Substitutions in a minibinder directed at a Streptomycetaceae SH3 domain-containing protein

The site on the target, an SH3 domain-containing protein from Streptomycetaceae, posed a problem of mixed chemistry. Tryptophan and tyrosine rings lay among aspartates, small polar residues and accessible strand backbone, so a binder had to cover aromatic surface while accommodating the polar groups beside it.

Target sequence: MRKIATAAAAGLLSLGAVGAGAGVASAGSWGGYDTRDGGVALRTCANTSCTLQGRGYSDQSAWIYCFVTGQNINGNTGWSYKDHYLANGSYWATNYSANSYMWAYNTTYHC

Starting binder sequence: MIQADNMSPEEKKTMINFLRKLIKKMEEDLAKLKAAGGGGTSARARIEEKLRAAKQFLQELLSQ

All structures were computed, and every binding outcome was a prediction drawn from a modelled interface, with nothing measured. The 64-residue binder met the target through an N-terminal loop and two helices. Each mutant was made from, and compared with, the incumbent, meaning the best design up to that point.

(1) With T14Y, the binder was predicted to bind the target less avidly. Thr14, in binder helix 1, rested against target Asp59, and tyrosine did the same without finding another partner. Binder Ala4 meanwhile lost contact with target Trp103, so the larger ring may have disturbed the fit while adding little. Thr14 was retained.

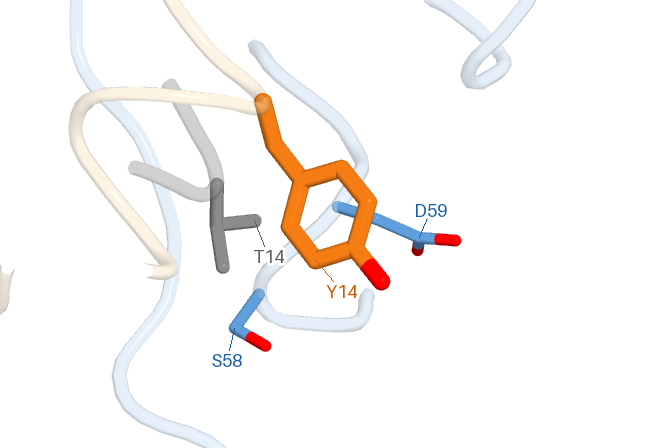
T14Y near target Ser58 and Asp59, with the old side chain in gray, the new one in orange and target residues in blue. The close-ups each come from a single predicted structure, whose polar contacts are dashed; the text goes by what most predictions agree on, which may be fewer bonds.

(2) The Q3R substitution left predicted affinity about the same. In the binder's N-terminal loop, Gln3 only grazed target Ala104 and Tyr105, whereas arginine formed a salt bridge with target Asp34 and lay against Trp103. Binder Ile2 gained contact with target Ala104, but binder Met1 lost its packing against target Phe67, Met102 and Trp103. These changes plausibly cancelled, and the incumbent stood.

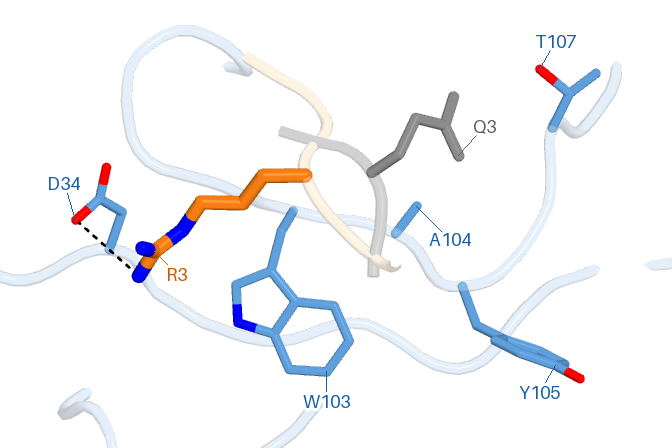
Q3R with target Asp34, Trp103, Ala104, Tyr105 and Thr107.

(3) Computationally, the binder carrying E11D+F57Y bound less well than the incumbent. Neither acid at position 11 of helix 1 held a steady target contact. Phe57, in helix 2, had touched target Trp30, Trp103 and Tyr105, but tyrosine kept only Tyr105, and binder Ala4 lost its backbone hydrogen bond to target Ala104. A hydroxyl may fit poorly among these rings, although F57Y was not tested alone. Neither substitution was kept.

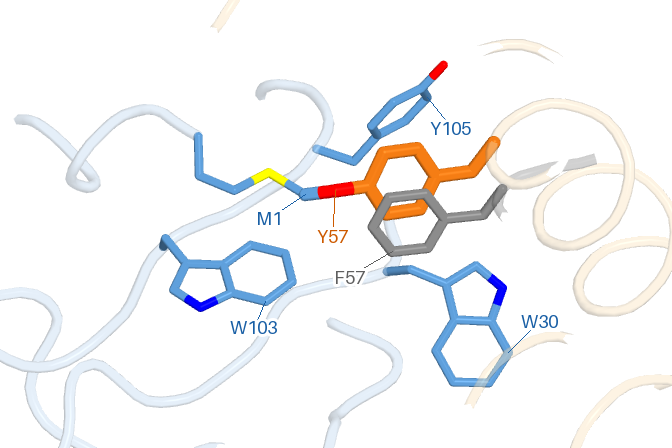
F57Y with target Trp30, Trp103 and Tyr105.

(4) Binding was modelled for the K50F mutant, and the result was a large loss relative to the incumbent. Lys50, in binder helix 2, had formed a salt bridge with target Asp83, a hydrogen bond to Tyr85 and a backbone hydrogen bond to Trp30, while lying against Trp30 and Trp63. Phenylalanine offers neither a charge nor a side-chain hydrogen-bond donor, a likely reason for the loss. The mutant could not be placed reliably on the target and was dropped.

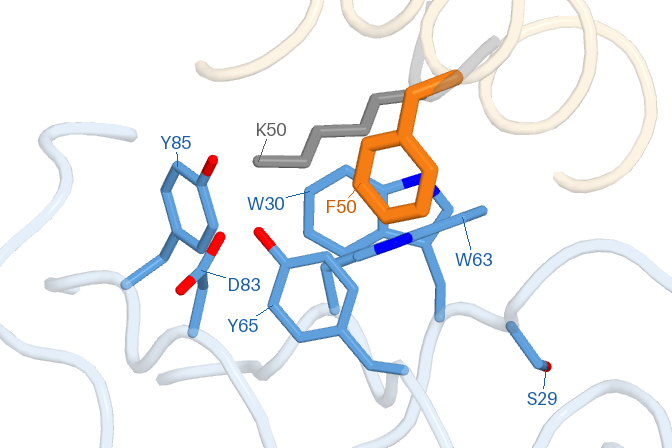
K50F laid onto the earlier design's pose, with target Trp30, Trp63, Asp83 and Tyr85.

(5) The E49Y mutant was expected to bind less tightly than the incumbent. Glu49, in binder helix 2, leaned on target Trp63, and tyrosine kept that contact while adding target Ala27. However, the neighbouring binder Lys50 stopped packing against target Trp30. The added bulk may have unsettled this part of the helix, though the contacts gave no firm explanation. Glu49 stayed.

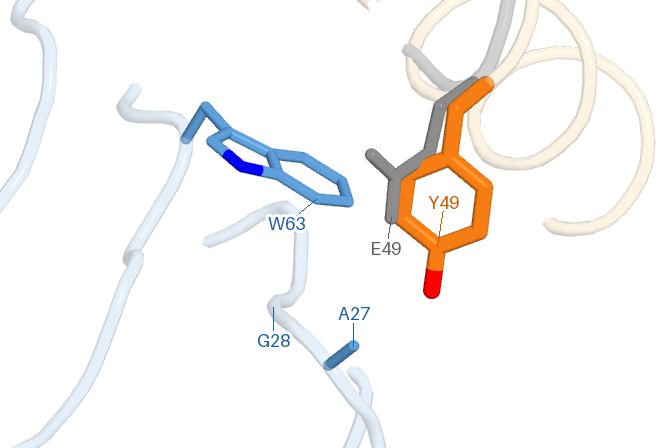
E49Y with target Ala27, Gly28 and Trp63, the old binder laid onto the new pose.

(6) With F57R, the binder was predicted to bind far less avidly. The phenyl ring of binder Phe57 had sat among target Trp30, Trp103 and Tyr105, and no dependable bound arrangement emerged for arginine. Although arginine can stack on aromatic rings, its charge is costly to bury, and this cluster appeared to prefer a nonpolar partner. Phe57 was retained.

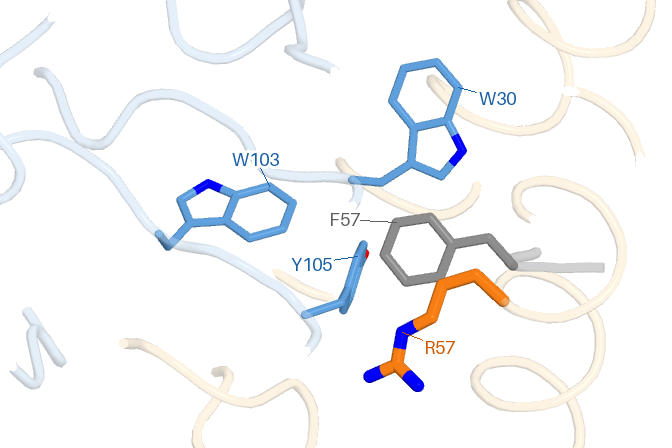
F57R with target Trp30, Trp103 and Tyr105.

(7) The K50Y substitution severely compromised predicted affinity. Unlike phenylalanine, tyrosine can donate a hydrogen bond, yet the binder's position on the target was again uncertain. A hydroxyl on a rigid ring apparently could not replace the flexible, charged lysine that reached target Asp83 and Tyr85. The incumbent was unchanged.

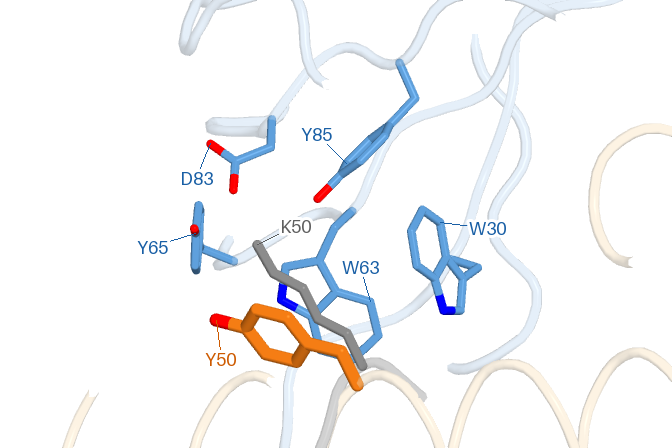
K50Y laid onto the earlier design's pose, with target Trp30, Trp63, Asp83 and Tyr85.

(8) Computationally, the binder carrying A4P bound comparably to the incumbent. Ala4, in the binder's loop, had contacted target Trp103 and Tyr105 and shared a backbone hydrogen bond with Ala104. Proline, which lacks an amide hydrogen, merely brushed the target's Met1. Backbone hydrogen bonds from binder Met1 and Ile2 to target Asn99, Met102 and Ala104 also disappeared. The contacts did not explain why this cost so little, and proline was not adopted.

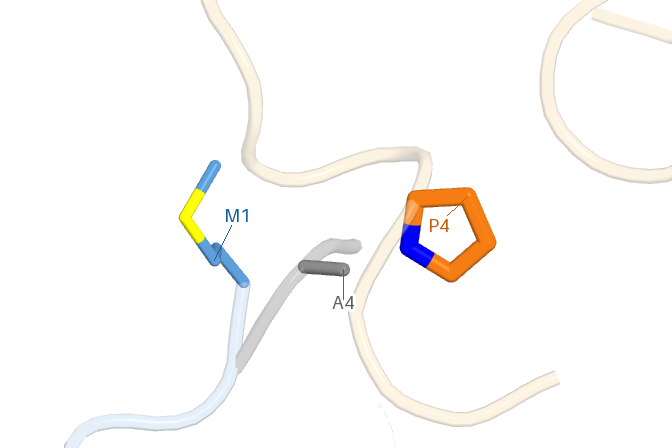
A4P with target Met1, the old binder laid onto the new pose.

(9) When binding was modelled for L22N+R46I, the result was a gain over the incumbent. Leu22, in binder helix 1, had packed against target Trp30, Tyr85 and Gly89. Asparagine stayed against Trp30 and hydrogen-bonded to the Gly89 backbone, which may suit a spot where a ring borders a loop. In helix 2, Arg46 had no steady partner, and isoleucine only grazed target Tyr65. Binder Met15 and Met26 gained contacts with target Ser61 and Trp30, respectively, while binder Phe18 and Lys50 lost packing against target Ala87 and Trp30. Neither substitution could be credited alone, and both were carried forward.

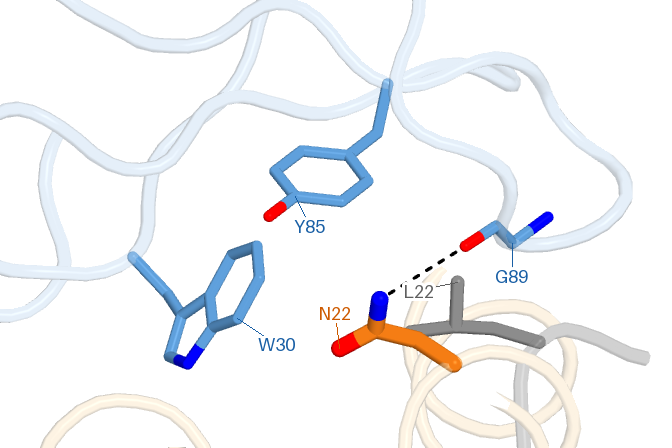
L22N with target Trp30, Tyr85 and Gly89.

(10) The S42R mutant was expected to bind about as well as the new incumbent. Ser42, in binder helix 2, made no lasting target contact, whereas arginine reached target Val18. This peripheral contact gave the charge no partner and seemingly added little, so Ser42 stayed.

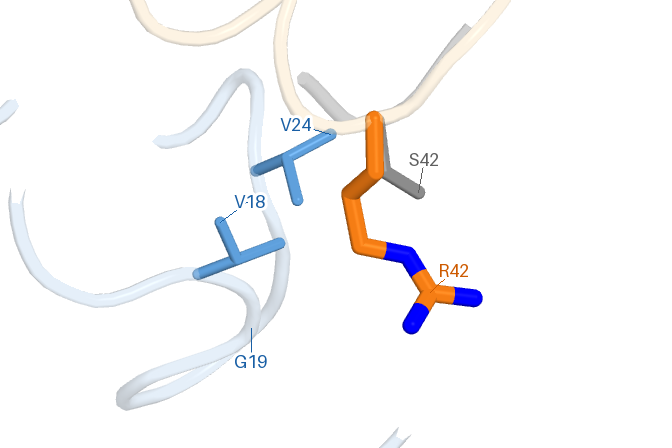
S42R with target Val18, Gly19 and Val24, the old binder laid onto the new pose.

(11) With A4V+Q56R, the binder was predicted to bind much as before. Loop residue Ala4 had packed against target Tyr105, which valine only skimmed, as did both glutamine and arginine at position 56 of helix 2. The pose shifted: binder Met1 exchanged target Phe67, Asn99 and Met102 for Asn106, and binder Glu49 hydrogen-bonded to the backbone of target Gly28. The exchange seemed roughly even, and neither substitution was kept.

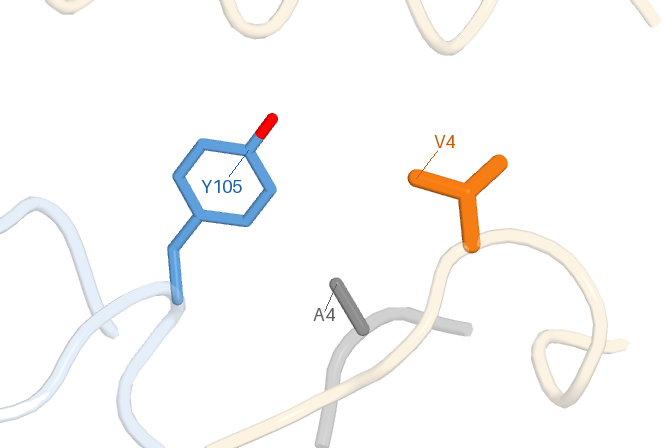
A4V with target Tyr105, the old binder laid onto the new pose.

(12) The K21M substitution sharply reduced predicted affinity. Lysine and methionine at this helix 1 position both lay against target Asn88, and binder Lys50 regained packing against target Trp30, so the contacts did not account for the loss. The positive charge may have mattered, either to the binder's own helices or through longer-range attraction to the target. Lys21 was retained.

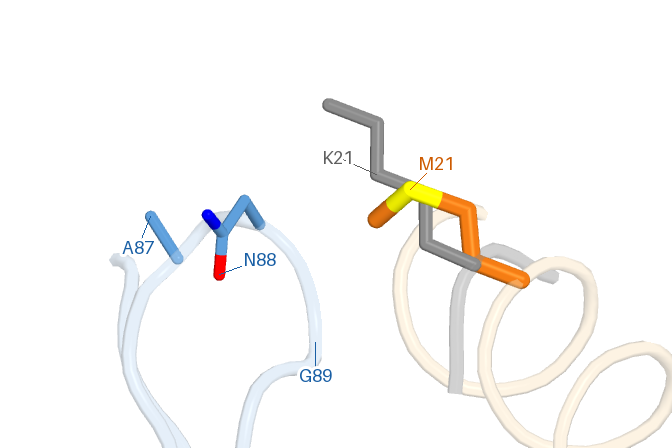
K21M with target Ala87, Asn88 and Gly89.

(13) Computationally, the binder carrying M15P+F57Q bound far less well than the incumbent. In helix 1, Met15 had touched target Ser61 and Trp103, whereas proline touched Trp103 and Tyr105. In helix 2, Gln57 kept target Trp30 and Tyr105 and hydrogen-bonded to Ser29, but lost Trp103. The pose shifted, and despite new contacts for binder Leu19, Asn22 and Ala43, binder Phe18 left target Trp30 and Tyr85, and binder Thr14 left target Asp59. A helix distorted by proline, the missing phenyl ring, or both could have been responsible. The mutant was discarded.

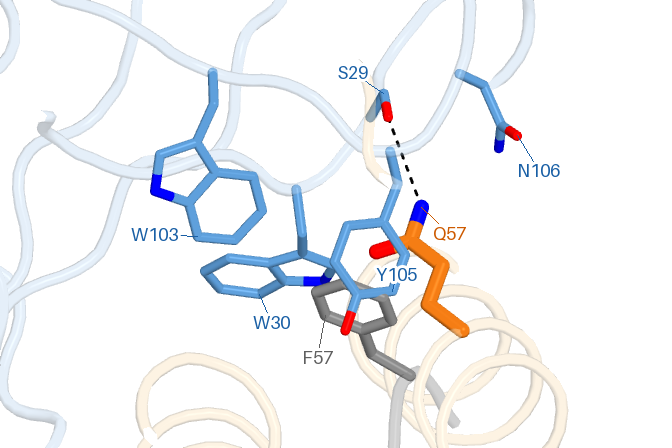
F57Q with target Ser29, Trp30, Trp103 and Tyr105.

(14) Binding was modelled for Q3W+K50I, and the result was a large loss. Tryptophan in the binder's loop packed against target Ala104, Asn106 and Thr107, a stretch that Gln3 had scarcely reached. Binder Ile50 contacted target Trp30 and Trp63 but lacked lysine's salt bridge and hydrogen bonds. Elsewhere in the binder, Ile2 and Met15 gained packing, while Met26, Glu49 and Glu60 lost it. The result agreed with the earlier replacements of Lys50, though Q3W may have contributed. Neither was kept.

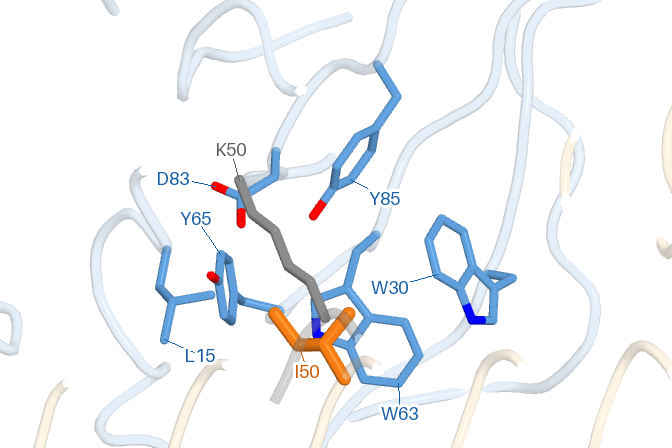
K50I with target Trp30, Trp63, Asp83 and Tyr85.

(15) The I2R mutant was expected to bind more tightly than the incumbent. Ile2, in the binder's loop, had engaged target Met102 and Ala104 through backbone hydrogen bonds. Arginine preserved these, added a salt bridge with target Asp34 and lay against Trp103, while binder Glu60 lost contact with target Tyr105. Arginine at position 3 had reached the same pair at the expense of binder Met1 packing, and the survival of that packing here may explain the difference. I2R was carried forward.

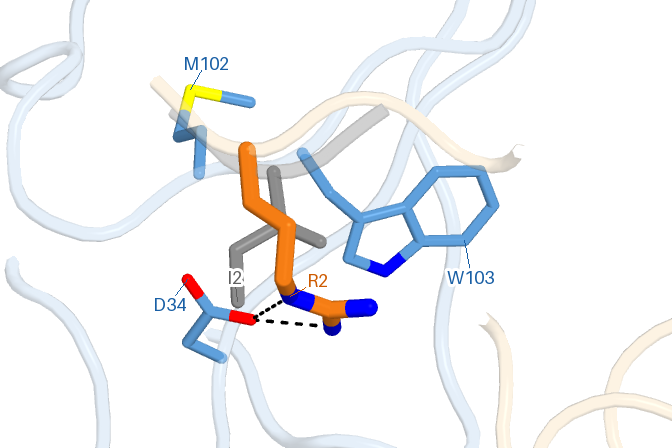
I2R with target Asp34, Met102 and Trp103.

(16) With F18Y+E49Q, the binder was predicted to bind far less avidly. Phe18, in helix 1, had contacted target Trp30, Ser61, Tyr85 and Gly89. Tyrosine hydrogen-bonded to Ser61 and gained Ala87 but left both aromatic partners. In helix 2, Gln49 kept target Trp63 and lost Ser26. Binder Met15, Lys25 and Phe57 also lost target Ser61, Ser90 and Trp30, respectively. The hydroxyl may have drawn the ring out of place, although its effect was not separated from E49Q. The incumbent stood.

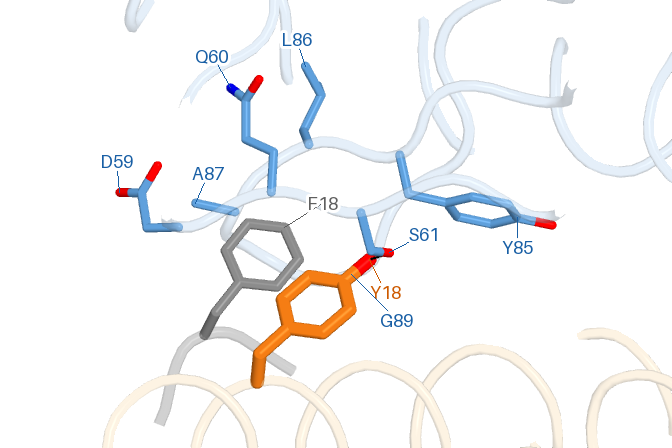
F18Y with target Ser61, Tyr85, Ala87 and Gly89.

(17) The E10K substitution spared predicted affinity. Neither side chain at this helix 1 position engaged the target steadily, which probably explained the tolerance of a charge reversal. Binder Ile47 gained contact with target Leu15, and binder Glu60 a hydrogen bond to target Tyr105, without evident benefit. Glu10 stayed.

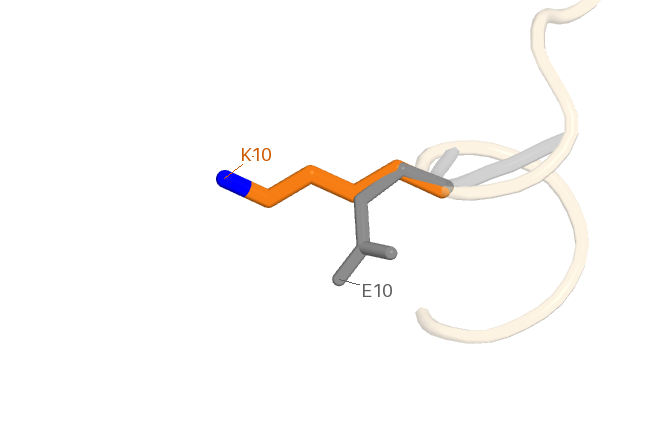
E10K, the old binder laid onto the new pose, with no target residue close enough to be drawn.

(18) Computationally, the binder carrying K21R+N22V bound on a par with the incumbent. In helix 1, Arg21 kept the positive charge and the contact with target Asn88, adding a hydrogen bond to the Ala87 backbone. Binder Val22 packed against target Trp30, Tyr85 and Gly89 but gave up the hydrogen bond to Gly89. Binder Met7, Met15 and Lys25 also lost some packing. Gains and losses may have balanced, and the pair was not adopted.

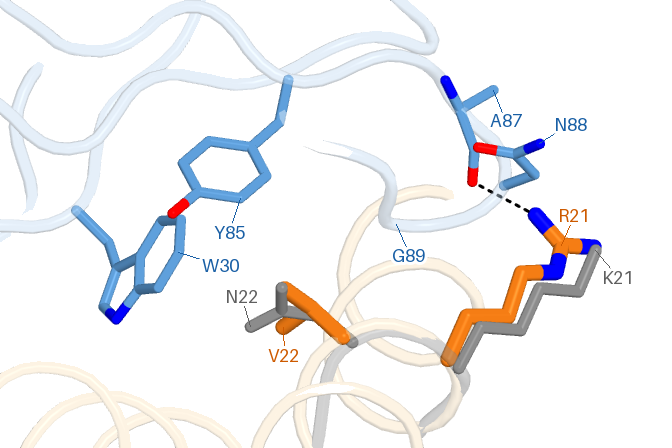
K21R+N22V with target Trp30, Tyr85, Ala87, Asn88 and Gly89, the old binder laid onto the new pose.

The best design overall carried I2R+L22N+R46I. It was predicted to bind far better than the starting design, and its interface was modelled with confidence.

Final binder sequence: MRQADNMSPEEKKTMINFLRKNIKKMEEDLAKLKAAGGGGTSARAIIEEKLRAAKQFLQELLSQ

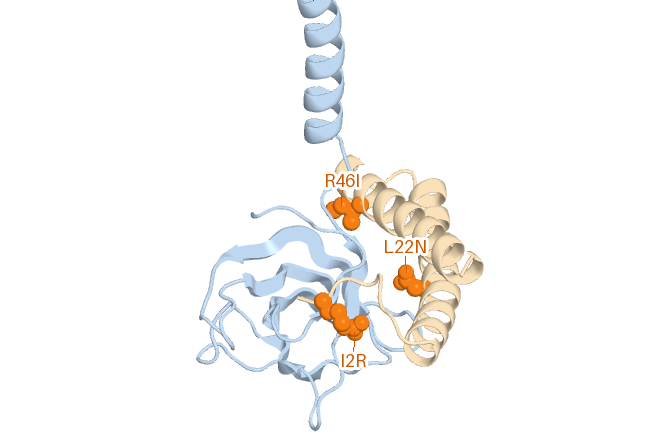
The final complex, with the target in pale blue, the binder in pale orange and side chains that differ from the start as orange spheres.

Taken together, the predictions favored a binder that covered the target's rings with nonpolar side chains and met target Asp34 and Asp83 with long, positively charged ones. Binder Phe18 and Phe57, supported by Met15 and Met26, covered the patch formed by target Trp30, Tyr85, Trp103 and Tyr105. Binder Lys50 paired with target Asp83 and Tyr85, and binder Arg2 reached target Asp34 while preserving the loop's backbone hydrogen bonds and Met1 packing. Beside target Asn88 and Gly89, the models appeared to prefer a positive residue at binder position 21, and they favored Asn22 in combination with Ile46.

The predictions disfavored aromatic or aliphatic replacements for binder Lys50, methionine at position 21, and tyrosine at 14 or 49. Every mutant with a more polar residue at 18 or 57 also fared worse, including the one with proline in helix 1, although only F57R was tested alone. Added positive charge at binder positions 3, 10 and 42 brought no predicted gain. It helped where it reached an acidic partner and left the neighbouring contacts intact.